# Shaping a minibinder around a plant MHF2 homolog

A single tryptophan sits on a helix near the N-terminus of the rosid protein MHF2 homolog, in a site lined with leucines, phenylalanines and scattered charges. This protein was the target for an 85-residue minibinder with three helices.

Target sequence: MEESTFDPDLIHAIFKLEWSRRSLEREKNESSDAMDCEVDAGTSKKSRPMSANANALKLTSKLLQIFVSEAVQRAATIAEAEGISRIEATHLERILPQLLLDF

Starting binder: SRRRLRRLRRILSGIGGPLIGKIFDRIFELFAGAEDAEAAAAAPPDESLDEIEDRFVDELSKALEKQIDEYNESVARRKRRRAAQ

The structures and binding outcomes here were all computed, with no measurements behind them. A script chose the mutations, always in the binder, and each variant was compared with the baseline, the best design up to that point.

## Variant 1: Phe31Val + Leu60Pro + Ile68Trp

Loop residue Phe31 lay against target Asn55, Ala56 and Leu59. In the binder's third helix, Leu60 touched target Phe6 and Phe67, and Ile68 met Ile87 and Leu92.

Predicted affinity was much lower. Trp68 gained a hydrogen bond to the target's Ile87 backbone, but Val31 only grazed Leu59 and Pro60 lost Phe67. A mid-helix proline may also have strained the fold.

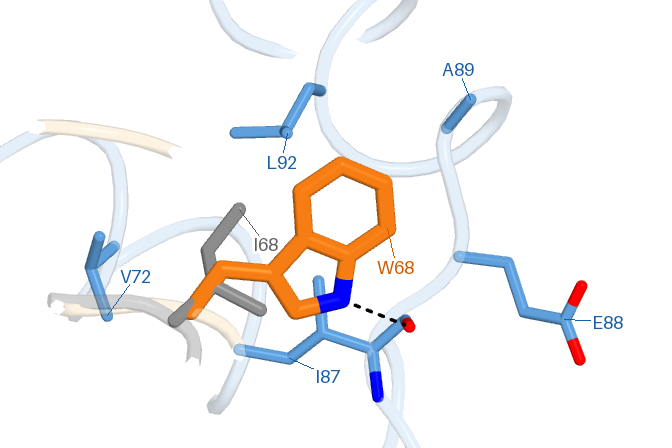
Ile68Trp near target Ile87, Ala89 and Leu92, with the old side chain gray, the new one orange and target residues blue. Each close-up shows one of several predicted models, with close polar atoms joined by dashes; the description keeps to bonds found in a majority of the models.

## Variant 2: Ile20Leu + Ile23Asn + Ile52Trp

Ile20 rested on target Ile14 and Glu18, Ile23 on Thr60 and Leu64, and Ile52 on Ala13, Ile14 and Leu17.

The combination was predicted to diminish binding. The binder shifted, with Leu20 moving to target Leu63, Phe67 and Phe103, Asn23 to Leu63, and Trp52 adding Leu10. Placing polar asparagine on a greasy surface was one plausible cost.

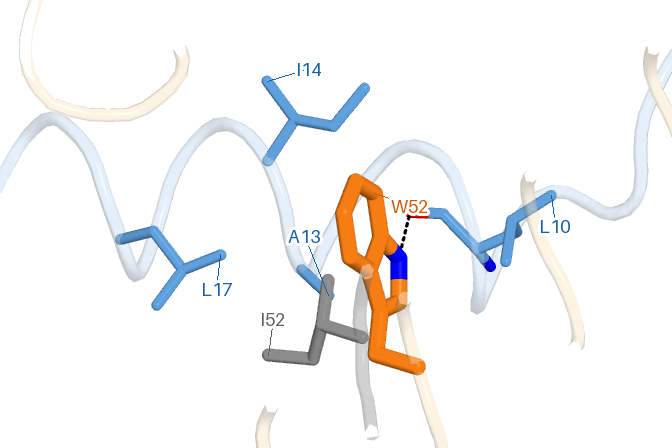
Ile52Trp beside target Leu10, Ala13, Ile14 and Leu17.

## Variant 3: Ile20Leu + Phe28Leu

Both positions lay in the binder's first helix, Ile20 against target Ile14 and Glu18, and Phe28 against Trp19.

Predicted affinity held about level, so the baseline stayed. Leu20 kept target Ile14, while Leu28 merely brushed Trp19 and Arg22. Apparently this aromatic contact could be spared here.

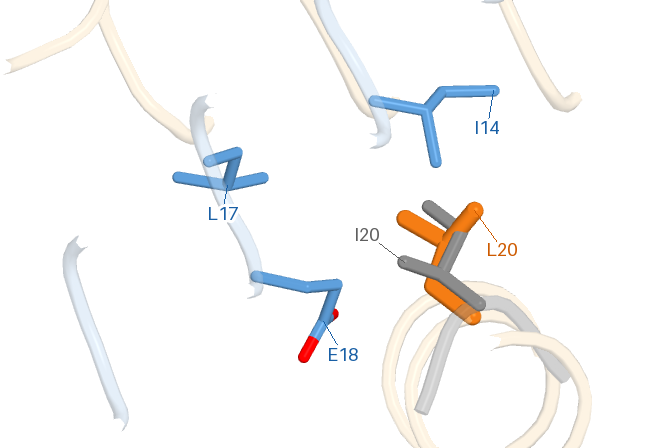
Ile20Leu with target Ile14, Leu17 and Glu18.

## Variant 4: Phe31Leu + Lys79Arg

Phe31 covered target Asn55, Ala56 and Leu59, while Lys79, late in the third helix, touched Ser85.

There was little change in predicted binding, and neither mutation was kept. Leu31 made only glancing contact, and Arg79 hydrogen-bonded to target Ser85. The effects may have been small or may have cancelled.

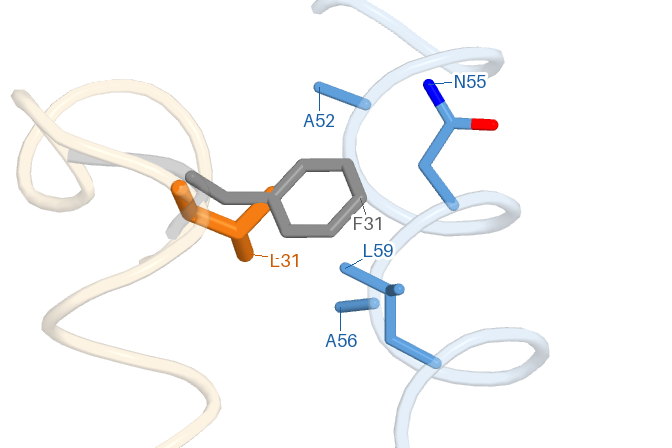
Phe31Leu near target Asn55, Ala56 and Leu59.

## Variant 5: Gly21Ile + Glu59Asp

Gly21 skimmed target Glu18 and Arg22. Glu59 touched target Phe6 and Leu10 and hydrogen-bonded to the backbone of Asp7, close to its negative side chain.

Predicted affinity was essentially unchanged, leaving the baseline in place. The shorter Asp59 kept those contacts without the nearby like charge, but Ile21 hardly engaged the target.

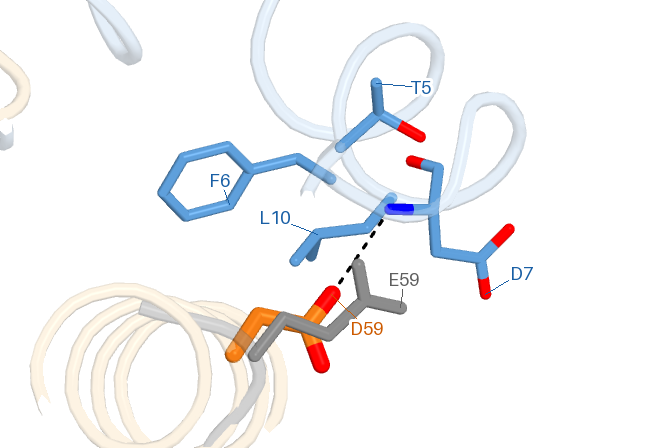
Glu59Asp beside target Phe6, Asp7 and Leu10.

## Variant 6: Lys22Tyr + Phe24Asn + Pro45Tyr

Lys22 hydrogen-bonded to the backbone of target Leu100 and Leu101. Phe24 nestled among target Phe15, Glu18, Trp19 and Arg22, and Pro45 touched Lys16.

Predicted affinity fell. Tyr45 still met target Lys16, but Tyr22 found no lasting partner and Asn24 lost Trp19 and Arg22. Either loss could have been responsible.

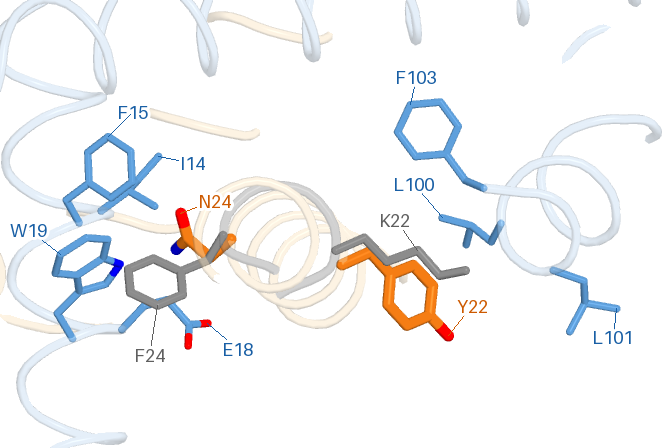
Phe24Asn and Lys22Tyr with target Phe15, Trp19, Leu100 and Leu101.

## Variant 7: Ile15Leu + Leu30Met + Ala39Ser

Ile15 contacted target Leu100, Leu30 contacted Leu59, and Ala39, in the second helix, grazed Asn53.

The modelled binding was about the same, and the baseline stood. Leu15 moved to target Leu96, Met30 kept Leu59, and Ser39 stayed peripheral. These mild swaps probably preserved the surface's character.

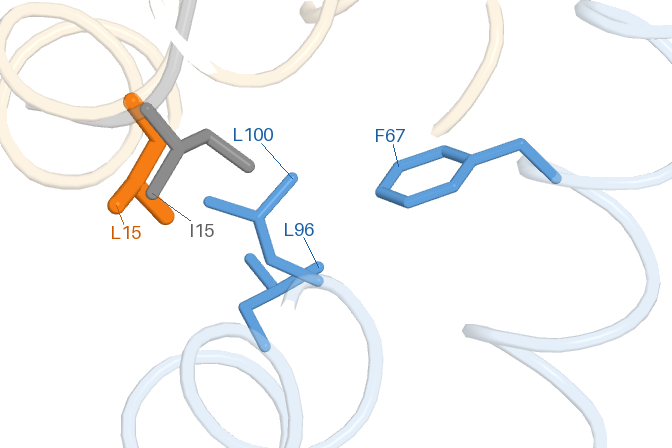
Ile15Leu near target Phe67, Leu96 and Leu100.

## Variant 8: Arg4Leu + Ala40Phe + Pro45Lys

Arg4 sat near the like charge of target Arg86. Ala40 touched target Phe15, and loop residue Pro45 touched Lys16.

This set was predicted to boost binding and became the baseline. Phe40 spread across target His12, Phe15, Asn53 and Ala56, with its backbone hydrogen-bonded to His12. Leu4 settled on target Ala89, while Lys45 had no stable contact. Filling space and relieving repulsion could both have helped, though neither was tested alone.

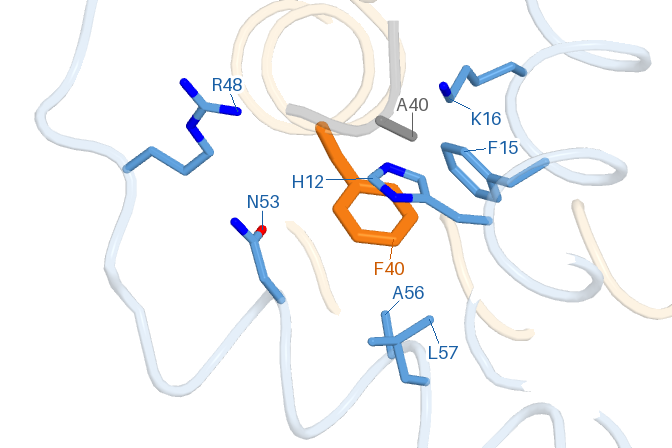
Ala40Phe among target His12, Phe15, Asn53 and Ala56.

## Variant 9: Ile11Lys + Glu53Val + Tyr71Trp

Ile11 touched target Ala89 and Glu93, and Glu53 formed a salt bridge with Arg21. Tyr71 lay on target Ala76 and Ile87 and hydrogen-bonded to Glu80.

Predicted affinity came out lower. Lys11 lost target Ala89, Val53 lost the salt bridge, and Trp71 kept its packing without the Glu80 bond. The missing polar links were a likely part of the cost.

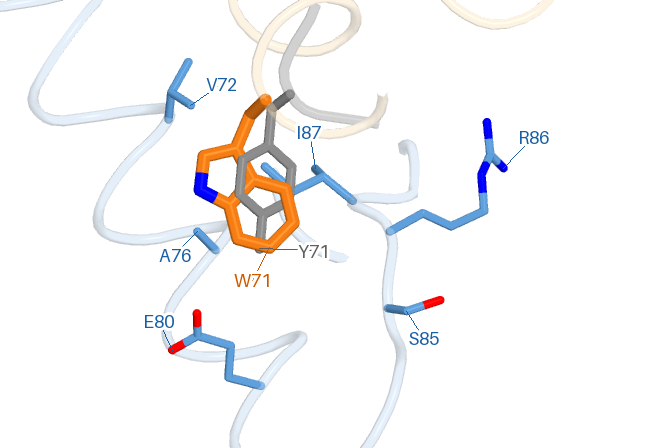
Tyr71Trp beside target Ala76, Glu80 and Ile87.

## Variant 10: Ala39Arg + Leu49Pro

Ala39 now touched target Arg48, and Leu49, near the start of the third helix, rested on Leu17.

Predicted affinity was higher, and both mutations joined the baseline. Pro49 kept target Leu17 and Arg39 had no persistent partner, so the contacts did not explain the gain. Proline often suits a helix's first turn and may have steadied the binder.

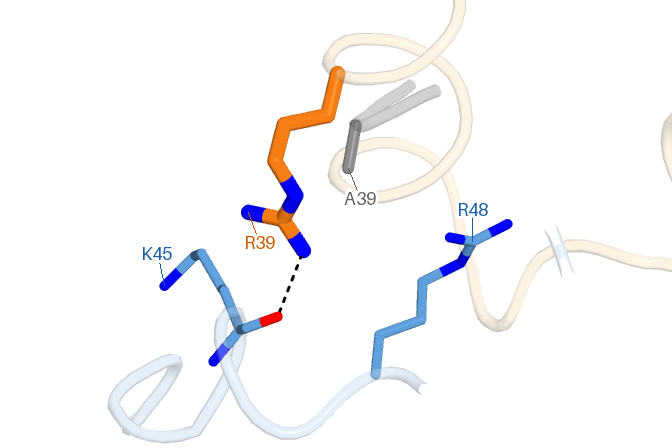
Ala39Arg near target Lys45 and Arg48.

## Variant 11: Phe24Arg + Tyr71Arg

Phe24 occupied the patch around target Phe15 and Trp19, while Tyr71 bridged Ala76, Ile87 and Glu80.

The pair was predicted to diminish binding sharply. Arg24 formed a salt bridge with target Glu18, but left the aromatic rings and approached positive Arg21 and Arg22. Arg71 lost the Glu80 hydrogen bond. The new bridge seemed poor compensation.

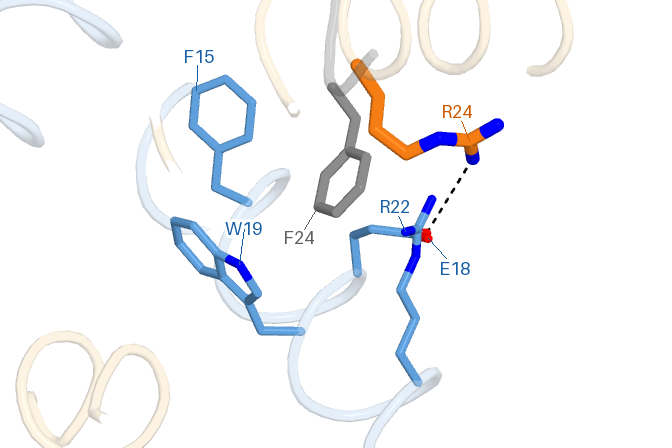
Phe24Arg with target Phe15, Glu18, Trp19 and Arg22.

## Variant 12: Phe24Arg + Phe31Leu + Glu38Arg

Phe24 and Glu38 both touched target Trp19, and Phe31 now lay on Phe15 and Ala56.

Predicted affinity dropped. Arg38 kept target Trp19, Leu31 lost Phe15, and Arg24 again traded aromatic packing for a salt bridge beside like charges. The milder drop than in variant 11 hinted that Tyr71Arg had carried its own cost.

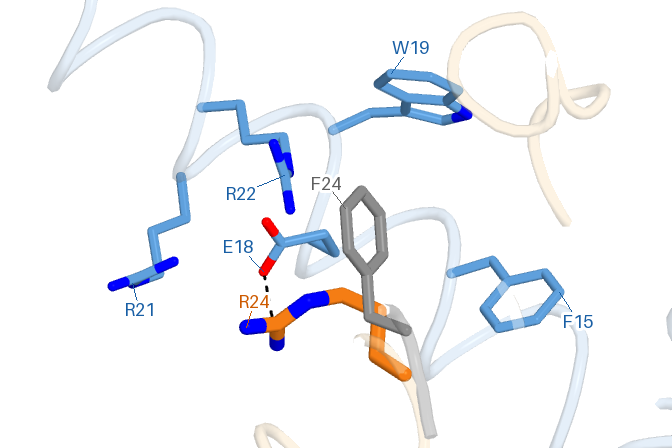
Phe24Arg near target Glu18, Trp19, Arg21 and Arg22.

## Variant 13: Arg7Gln + Leu19Met + Phe40Tyr

Arg7 touched target Ala89, and Leu19 sat among Phe67, Leu100 and Phe103. Phe40 reached target His12, Phe15, Asn53, Ala56 and Leu57.

These changes were predicted to diminish binding. Gln7 held its contact, but Met19 kept only target Leu100, and Tyr40 met just Phe15 and Met50. The added hydroxyl may have fitted poorly where phenylalanine had sat.

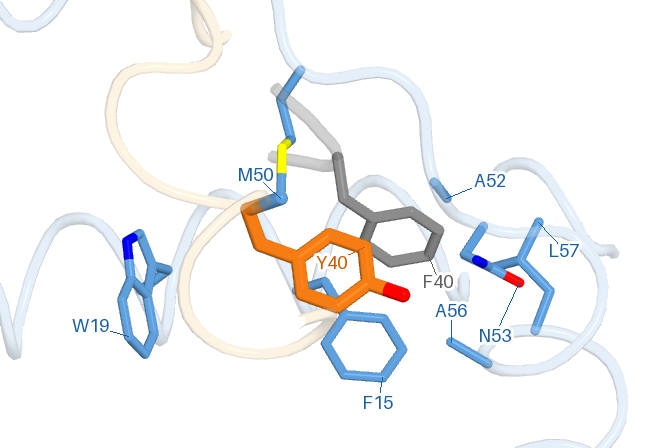
Phe40Tyr with target Phe15, Met50, Asn53 and Leu57.

## Variant 14: Phe24Ile + Phe40Ala + Pro49Phe

Phe24 and Phe40 both leaned on target Phe15, with Phe24 also reaching Trp19. Pro49 touched target Leu17.

The result was lower predicted affinity. Phe49 kept target Leu17, but Ile24 lost Trp19 and Arg22, and Ala40 made no consistent contact. The smaller side chains probably left space unfilled.

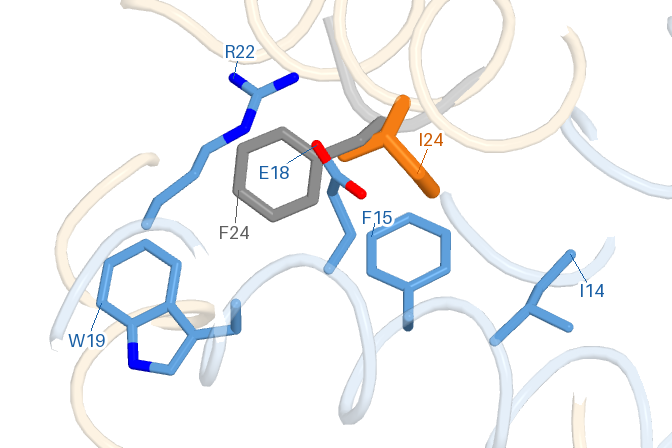
Phe24Ile beside target Phe15, Glu18 and Trp19.

## Variant 15: Lys22Arg + Asp25Gly + Lys62Leu

Lys22 hydrogen-bonded to the backbone of target Leu100, Leu101 and Phe103. Asp25 paired with target Arg22, and Lys62 had no regular partner.

Predicted binding weakened. The binder's new Arg22 lost target Phe103, Gly25 gave up the salt bridge, and Leu62 stayed unengaged. Glycine may also have loosened the first helix.

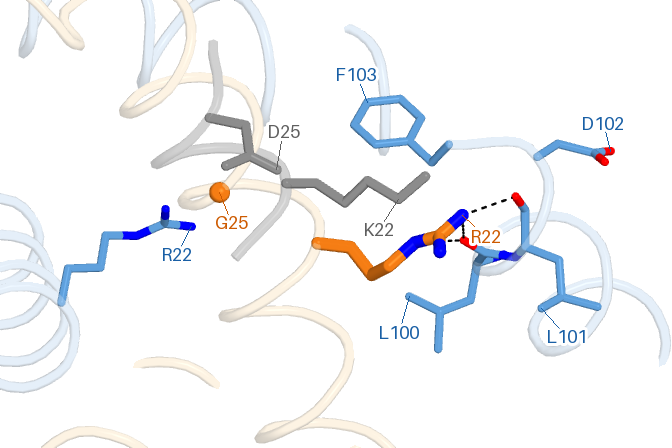
Lys22Arg and Asp25Gly with target Arg22, Leu100, Leu101 and Phe103.

## Variant 16: Phe24Ile + Phe31Tyr + Glu47Pro

Phe24 touched target Phe15, Glu18, Trp19 and Arg22. In the loops, Phe31 met target Phe15 and Ala56, and Glu47 brushed Ala13.

Predicted affinity was below the baseline's. Ile24 again missed target Trp19, Tyr31 exchanged its packing for a hydrogen bond to the Asn55 backbone, and Pro47 made no firm contact. Reduced nonpolar coverage was a plausible cause.

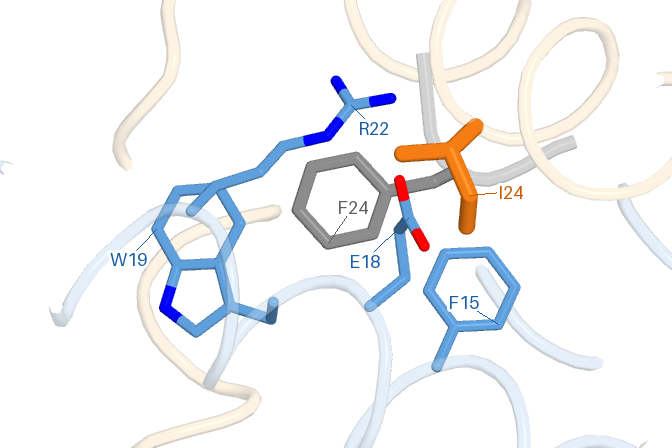
Phe24Ile among target Phe15, Glu18, Trp19 and Arg22.

## Variant 17: Ile11Arg + Glu38Gly + Leu60Met

Ile11 lay on target Ala89 and Glu93, Glu38 on Trp19, and Leu60 on Phe67.

Predicted affinity plunged. Arg11 exchanged target Ala89 for Leu96, Gly38 left Trp19, and Met60 added Phe6 and Val68. The contacts alone did not account for so large a fall, though glycine could have destabilized the second helix.

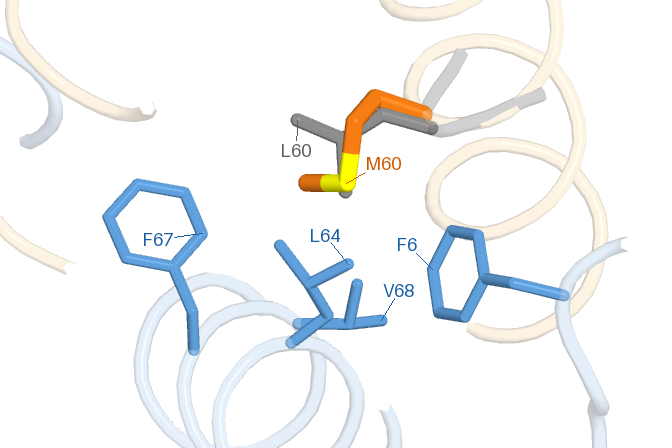
Leu60Met near target Phe6, Phe67 and Val68.

## Variant 18: Leu4Gln + Phe28Leu + Ala41Gly

Leu4 touched target Ala89, Phe28 touched Trp19, and Ala41 tucked against Phe15, Lys16 and Trp19.

The trio was predicted to diminish binding. All the new residues made only faint contact. Since Phe28Leu had been tolerated in variant 3, the other mutations were the likelier causes.

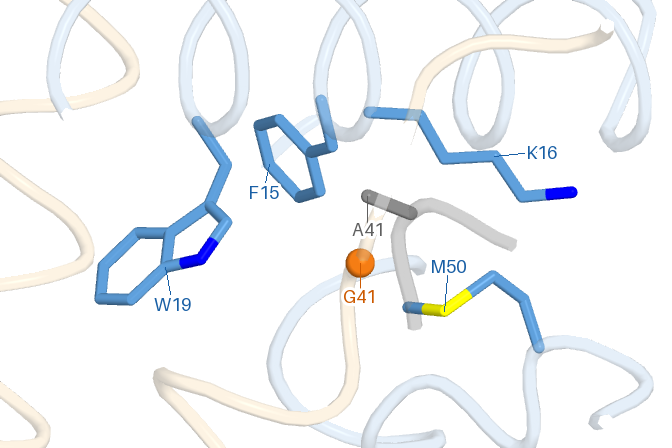
Ala41Gly beside target Phe15, Lys16 and Trp19.

## What this target wants

The best design was variant 10, carrying Arg4Leu + Ala39Arg + Ala40Phe + Pro45Lys + Leu49Pro. Its predicted affinity was far higher than the starting binder's, and its interface was modelled with confidence.

Final binder: SRRLLRRLRRILSGIGGPLIGKIFDRIFELFAGAEDAERFAAAPKDESPDEIEDRFVDELSKALEKQIDEYNESVARRKRRRAAQ

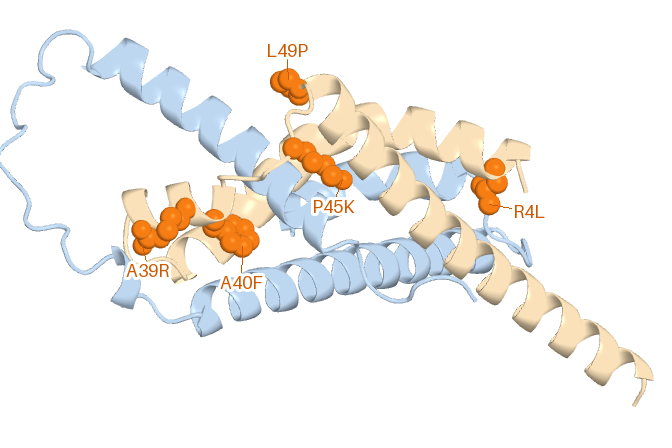
The final complex, with the target pale blue, the binder pale orange and side chains that differ from the start as orange spheres.

The predictions favored phenylalanine at binder positions 24 and 40, around target Phe15, with small Ala41 tucked in nearby. Every replacement of Phe24 lost target Trp19 and belonged to a poorer variant, although mutations always came in groups.

Elsewhere, they favored aliphatic side chains at binder positions 4, 11, 19, 23 and 60, and proline at 49. The polar links worth keeping appeared to be Lys22 to the target's C-terminal backbone, Asp25 to target Arg22, Glu53 to target Arg21, and Tyr71 to target Glu80.

The predictions argued against positive charge at binder positions 11 and 24, new glycines or mid-helix prolines, and giving up nonpolar packing for an isolated hydrogen bond or salt bridge.